# Mutational analysis of a minibinder against a Thermoflexus single-stranded DNA-binding protein

The target is a single-stranded DNA-binding protein from Thermoflexus sp., or possibly one domain of it: MTDDGGVRFPSNLDVKAGRIVGDDARAFRTRSGGIRIAFRIAVPRAGGQPPKRDRSGKPLPYDFFTVVAYGERWLSLLPRLKRGSKVLVMGWTQSRDLDDGRVVVETVAERIAVLDTGSLDHPPPPAEMARIEEE

The starting design is a minibinder of 79 residues: DLVGSLEELAERIARDLGLEPRNPERDARRKRRMREALREVLEEAAASSSSASSTVEFAQRIKRIIYEYVFDVADEQNQ

Modelled complex:
């Protein structure tokens, strides 16, 4: 099913593949009463990117991104969006102001595909680094 | 040609993600639709005035077409 919600080929096209980390995807109710699904993904760094290390100097070759999806149509996918699942996400990047003045940057999903349901051979990064910001 | 090269890229992306089309006839139709969409964008790009913002927008349209194919393969695999 293609969602043709009026996207006019903007210069803001975001595509990411990664594994869900921290917690399973969660559903929230928005201020307008709609549904918001949220989760974080760990995206491995490619060979051309700068090395990344944690505070101890240990390699941490991942970037962590928050993915959000709006609307009730996503509820049927929610049970498959478990910690460790590998997903492909296409949508756009947006910034959002929080009530306390912070700004968050999120990938807003237009399409999500679950590529596999997780693997013990590729454990996710520590949960504290993958926490979802509540809104 | 460029359309063929972009189709090969789309196939490689799907393969790198572990995706395999299950139905050859359906996959041929997906590829035909992708080639037509790519051709249309490239013809439009060749006909337009060259500006930096226009070029980026054409590139993003091409990226979307490629990933629509990849997502359609993934959707078939889940059926």
């Amino acid at each position: 099913m293609t969602d043709d919600g009026g996207v006019r080929f903007p210069s803001n096209l975001d595509v990411k593949a990664g594994r869900i980390v921290g917690d399973d995807a969660r559903a929230f109710r928005t201020r307008s009463g709609g549904i918001r699904i949220a989760f974080r993904i760990a995206v491995p760094r490619a060979g051309g990117q700068p090395p990344k290390r944690d505070r101890s100097g240990k390699p941490l070759p991942y970037d962590f991104f928050t993915v959000v999806a709006y609307g009730e149509r996503w509820l049927s996918l929610l049970p498959r969006l478990k910690r460790g699942s590998k997903v492909l996400v296409m949508g756009w990047t947006q910034s959002r102001d929080l009530d306390d003045g912070r700004v968050v940057v999120e990938t807003v999903a237009e399409r999500i595909a679950v590529l596999d349901t997780g693997s013990l051979d590729h454990p996710p990064p520590p949960a504290e680094m993958a926490r979802i910001e509540e809104e | 040609d460029l359309v063929g090269s972009l189709e090969e890229l789309a196939e490689r992306i799907a393969r790198d993600l572990g995706l395999e089309p299950r139905n050859p006839e359906r996959d041929a139709r997906r590829k035909r639709r992708m080639r037509e969409a790519l051709r249309e964008v490239l013809e439009e790009a060749a006909a337009s005035s060259s500006s930096a913002s226009s070029t980026v927008e054409f590139a993003q349209r091409i990226k979307r077409i490629i990933y629509e194919y990849v997502f359609d393969v993934a959707d078939e695999q889940n059926q």

The site lies largely on the target's strands, where Val15, Leu88, Met90, Ala113 and Leu115 offer nonpolar surface alongside the charged Glu110 and Arg111. A target loop from Phe9 to Leu13 and the helical Arg80 add to it. The binder approaches mainly through helix 3. All structures and statements about binding here come from calculation, and none from experiment. Each step mutates the parent sequence, meaning the best design so far, and is compared with it.

## Step 1: F71E

Binder Phe71, in helix 3, rests against target Leu88, Val89, Met90, Arg111, Ile112 and Ala113. Replacing it with glutamate gives a large predicted loss. No reliable complex emerges, probably because a carboxylate is costly to bury in the mostly nonpolar patch that the ring covers.

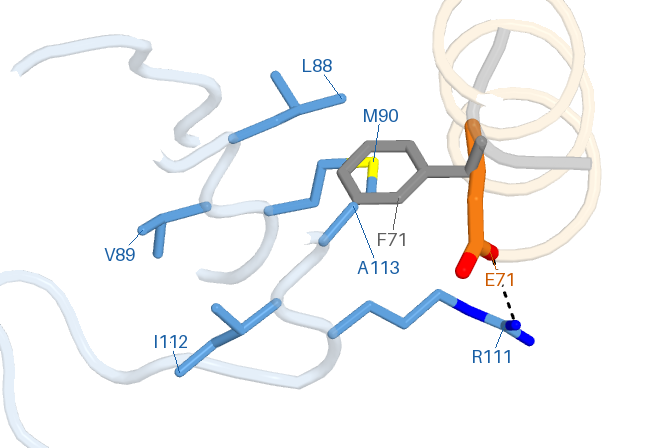
F71E beside target Leu88, Met90 and Ala113, with the old side chain gray, the new one orange and target residues blue. These views use one predicted model apiece and draw its polar contacts as dashes; the text counts only contacts that most of the models share.

## Step 2: L17R, R64K and E68R

Binder Leu17, in helix 1, touches target Leu88 and Leu115. In helix 3, Arg64 meets target Leu13 and pairs with Glu110, while Glu68 meets target Met90 and pairs with Arg111. The triple mutant is strongly disfavored by the calculation and cannot be placed with confidence. A charge among leucines and an arginine facing target Arg111 are both plausible causes, but their effects cannot be separated.

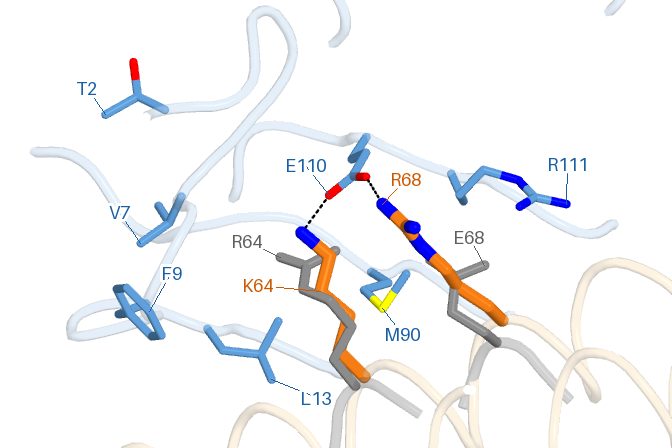
R64K and E68R with target Leu13, Met90, Glu110 and Arg111.

## Step 3: E57R and E68Y

Binder Glu57, in helix 3, has no steady target partner, whereas Glu68 contacts target Met90 and Arg111. With arginine and tyrosine in their places, the design is predicted to bind worse. Arg57 finds no lasting contact. Tyr68 still touches target Met90 and hydrogen-bonds to Glu110, but the salt bridge to Arg111 is gone. That may be a poor exchange, although the charge reversal at position 57 could also contribute.

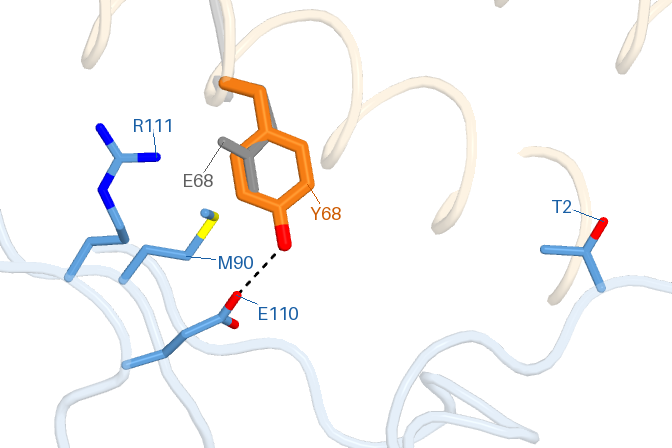
E68Y with target Met90, Glu110 and Arg111.

## Step 4: L17W and N78E

These mutations enlarge binder Leu17, which lies against target Leu88 and Leu115, and put a charge in place of Asn78, which hydrogen-bonds to target Arg80 from late in helix 3. The variant is expected to be a much weaker binder, and its position on the target is uncertain. Since glutamate could in principle pair with arginine, crowding by tryptophan is the readier explanation, though it is not tested alone.

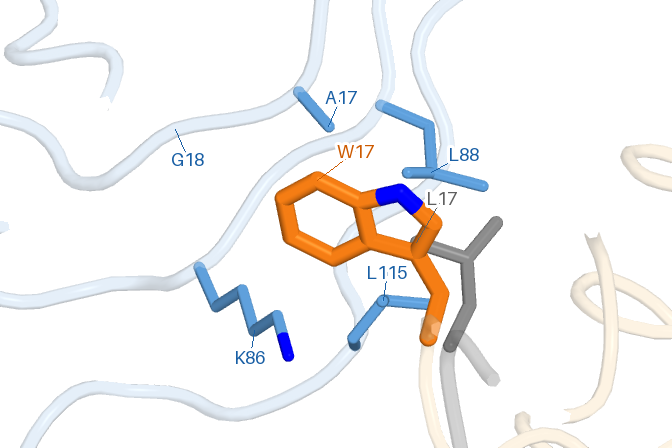
L17W with target Ala17, Leu88 and Leu115.

## Step 5: E57K, Y67D and E68A

Along binder helix 3, Glu57 has no regular contact, Tyr67 leans on target Val15, and Glu68 engages target Met90 and Arg111. Changing all three yields a design that is far inferior by the score, with no dependable binding mode. Removing an aromatic ring and a salt bridge together probably leaves the helix poorly anchored. The starting design remains the parent sequence.

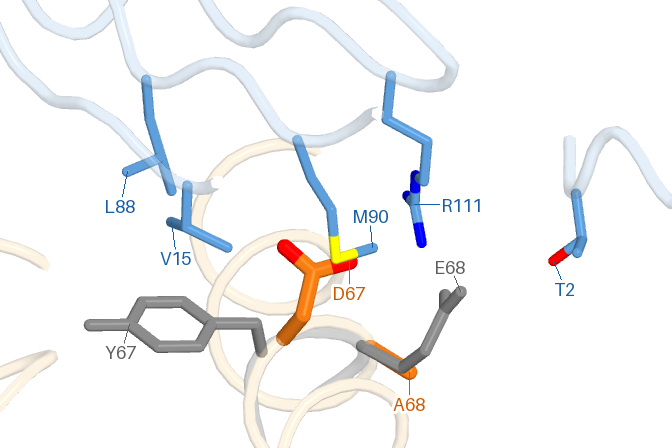
Y67D and E68A, overlaid on the earlier design's pose, with target Val15, Leu88, Met90 and Arg111.

## Step 6: Q60N, E68D and Q77N

Each mutation shortens a helix 3 side chain by one methylene. Binder Gln60 only grazes target Pro10, Ser11 and Leu13, Glu68 contacts target Met90 and Arg111, and Gln77 has no steady partner. The result is a predicted gain, and all three mutations enter the parent sequence.

Asn60 hydrogen-bonds to the backbone of target Pro10 and sits against Pro10 and Leu13. Asp68 keeps the salt bridge to target Arg111 and adds a backbone hydrogen bond to it. Binder Arg64 now reaches target Val7 and Met90, and binder Tyr67 also reaches Met90. Shorter side chains may let the helix settle more snugly, but no single mutation can be credited.

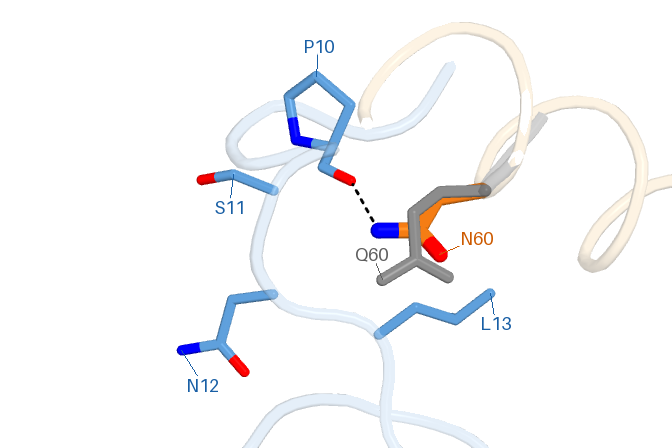
Q60N with target Pro10, Ser11, Asn12 and Leu13.

## Step 7: R64D

Binder Arg64 lies along target Val7, Leu13 and Met90 and forms a salt bridge with Glu110. Aspartate here is heavily disfavored by the calculation, which finds no convincing complex. The short acid probably repels target Glu110 while lacking the aliphatic stem that lets arginine cover nonpolar neighbors.

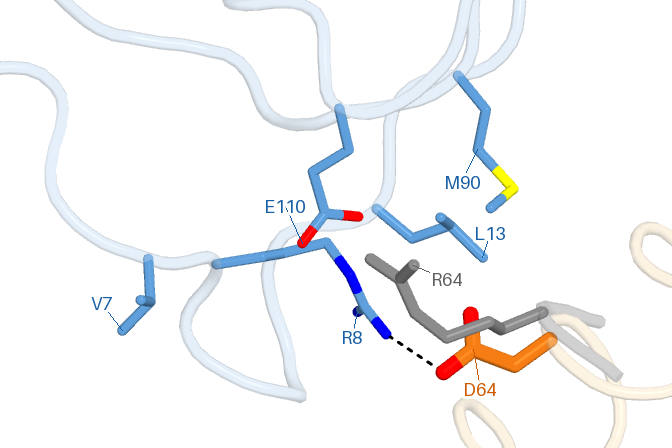
R64D with target Val7, Leu13, Met90 and Glu110.

## Step 8: E57Q and N60H

In the current parent sequence, binder Glu57 touches target Pro10 and Ser11, and Asn60 contacts target Pro10 and Leu13. The double mutant is predicted to bind far worse. Gln57 merely brushes target Phe9. His60 retains the hydrogen bond to the Pro10 backbone, but its packing shifts to Ser11. Binder Arg61 picks up target Phe9, and Arg64 loses target Val7. The hydrogen bond alone seems insufficient, and either mutation may spoil the fit to the loop.

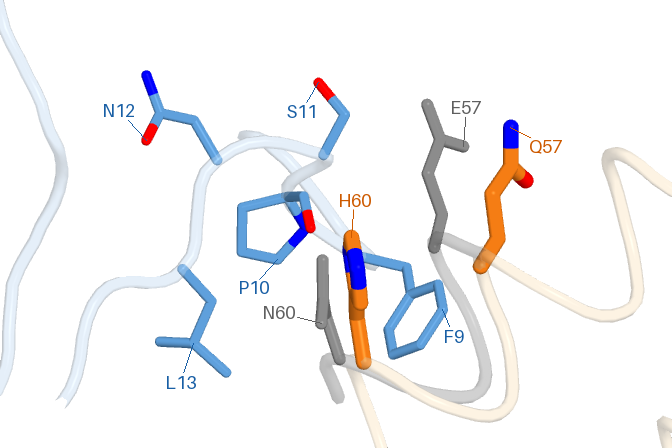
N60H and E57Q with target Phe9, Pro10, Ser11 and Leu13.

## Step 9: E20T

Glu20 occupies a binder loop and makes no lasting contact with the target. Threonine leaves the score essentially unchanged and is not retained. It too has no partner, which likely explains the tolerance. Binder Arg64 loses target Val7 without evident cost.

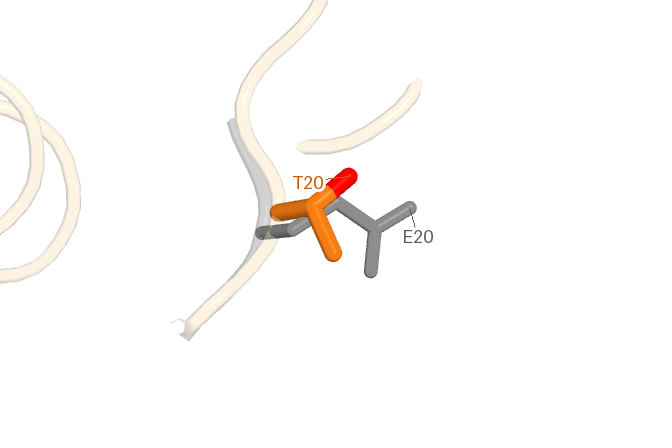
E20T, with no target residue near enough to draw.

## Step 10: R64N, F71L and D72Q

This step alters binder Arg64 and Asp72, which form salt bridges from helix 3 to target Glu110 and Arg111 respectively, and Phe71, which covers the patch around target Leu88 and Ala113. A large predicted loss follows, and the bound arrangement is unresolved. Losing the charge pairs, the ring or both could account for it.

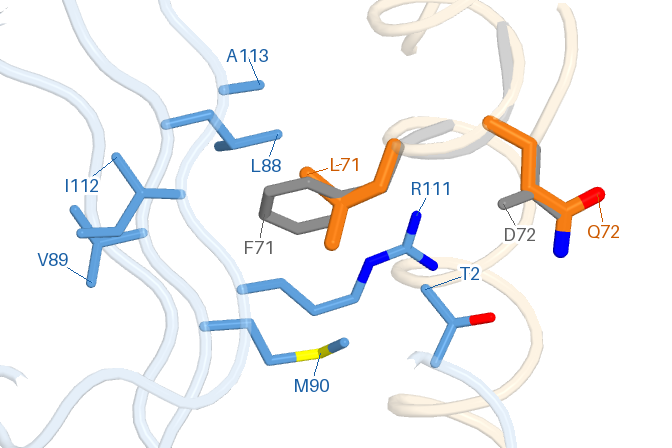
F71L and D72Q, overlaid on the earlier design's pose, with target Leu88, Met90, Arg111 and Ala113.

## Step 11: F71L

Here leucine alone replaces binder Phe71, which spans target Leu88 to Met90 and Arg111 to Ala113. This design is expected to be a far weaker binder, again without a trustworthy placement. Taken with F71E, the result suggests that nonpolar character is not enough and that the patch needs the size or flat face of the ring.

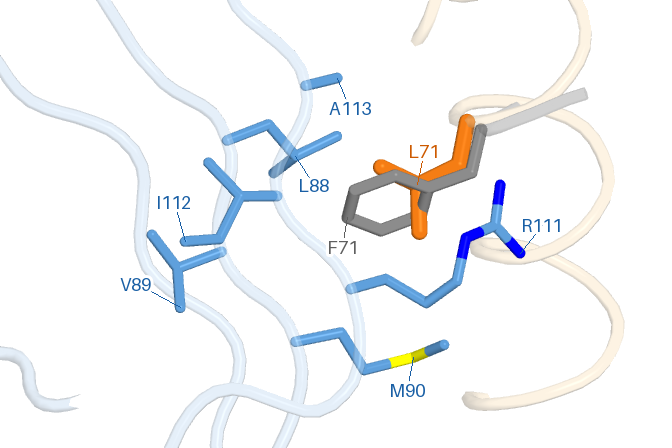
F71L with target Leu88, Val89, Met90, Arg111, Ile112 and Ala113.

## Step 12: N60L

Binder Asn60, hydrogen-bonded to the target Pro10 backbone and touching Leu13, becomes leucine. The two designs are about level by the score, so asparagine stays. Leu60 nestles against target Ser11 and Leu13. Binder Arg61 gains target Phe9, while Glu57 loses target Pro10 and Arg64 loses target Val7. Nonpolar packing apparently can compensate for the hydrogen bond.

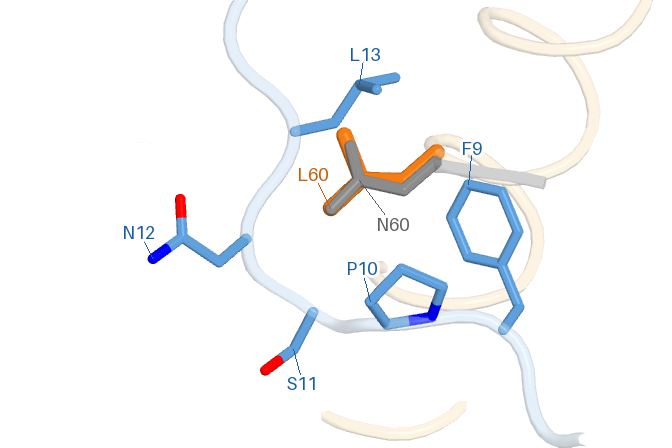
N60L with target Phe9, Pro10, Ser11 and Leu13.

## Step 13: Y67D

Binder Tyr67 now lies across target Val15, Leu88 and Met90. With aspartate there, the design is predicted to bind much worse. Asp67 reaches only Met90, so the mutation probably uncovers nonpolar surface and sets a charge beside it. This change could by itself explain the loss in step 5.

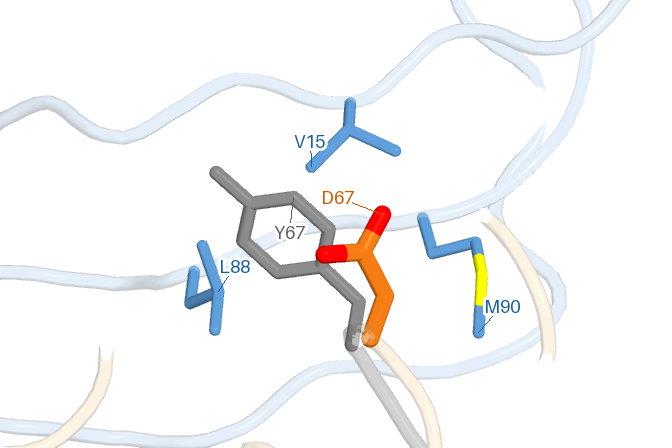
Y67D with target Val15, Leu88 and Met90.

## Step 14: Q79E

Gln79, the binder's C-terminal residue, has no steady contact with the target. Glutamate is favored by the calculation and joins the parent sequence. It forms no lasting contact either, and binder Arg64 loses target Val7, so the contacts do not explain the gain. Longer-range attraction to target arginines is one possibility.

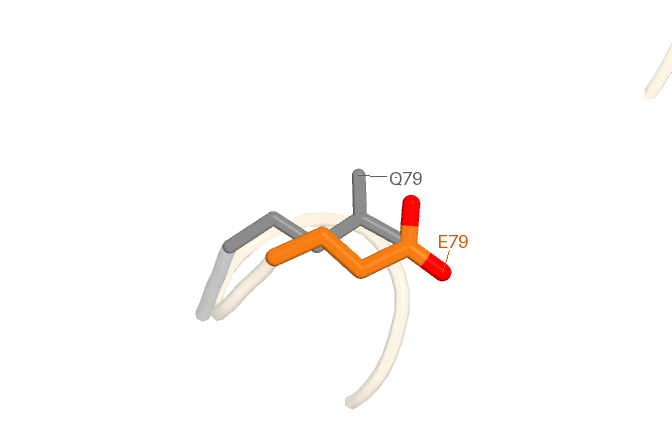
Q79E, with no target residue within drawing distance.

## Step 15: K63W and V70W

In helix 3, binder Lys63 rests on target Leu13 and Val15, and Val70 just skims target Leu88. Tryptophan at both positions brings a large predicted loss, with no well-defined complex. One or both indoles may be too bulky to fit between the helix and the target.

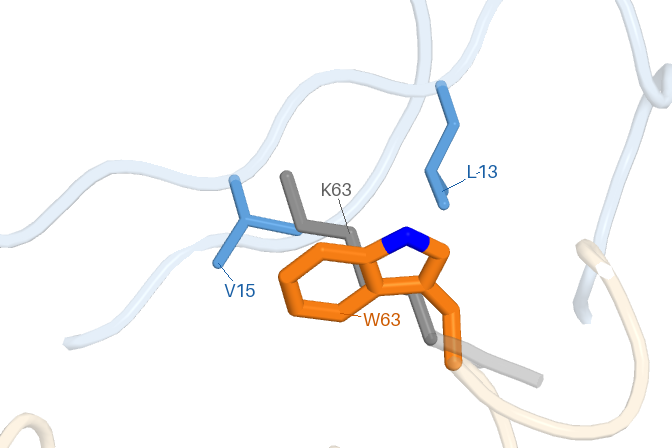
K63W with target Leu13 and Val15.

## Step 16: A59K and V73I

Binder Ala59 and Val73 both belong to helix 3, and neither touches the target consistently. The double mutant is superior by the score and becomes the parent sequence. Lys59 and Ile73 also lack steady partners, leaving the gain unexplained by contacts. Either might act indirectly through the binder's own fold.

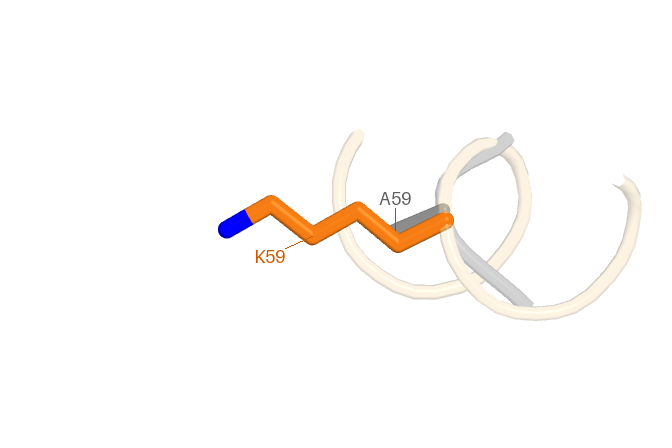
A59K, with no target residue close enough to show.

## The design carrying A59K, Q60N, E68D, V73I, Q77N and Q79E

The best design overall combines steps 6, 14 and 16. Its modelled interface is confident, and it is predicted to bind far better than the starting design.

Its sequence is: DLVGSLEELAERIARDLGLEPRNPERDARRKRRMREALREVLEEAAASSSSASSTVEFKNRIKRIIYDYVFDIADENNE

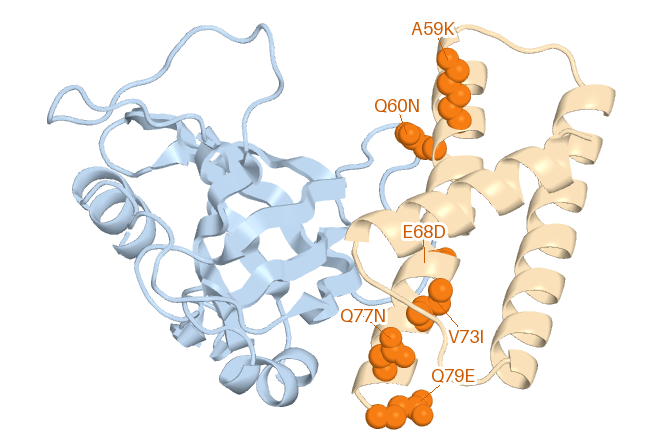
The whole final complex, with the target pale blue, the binder pale orange and side chains that differ from the start as orange spheres.

## What the predictions favor

The predictions favor a helix that lays aromatic rings on the target's nonpolar strands. Binder Phe71 covers the patch around target Leu88, Met90 and Ala113, where neither glutamate nor leucine substitutes, and binder Tyr67 extends the cover to target Val15. Matching charges flank these rings: binder Arg64 faces target Glu110, and binder Asp68, Asp72 and Asp75 gather around target Arg111.

At the edges, asparagine or leucine at binder position 60 suits the target loop, which binder Val56 and Glu57 also touch. Binder Leu17 and Leu19 meet target Leu115, Lys63 meets target Leu13 and Val15, and Asn78 hydrogen-bonds to target Arg80, although their individual worth is untested.

The calculations argue most clearly against acids at binder positions 64, 67 and 71, and against trading the Phe71 ring for leucine. Less certainly, because the evidence comes from combined mutations, they discourage removing the acid at 68, placing arginine at 17 or histidine at 60, and introducing tryptophan at 17, 63 or 70.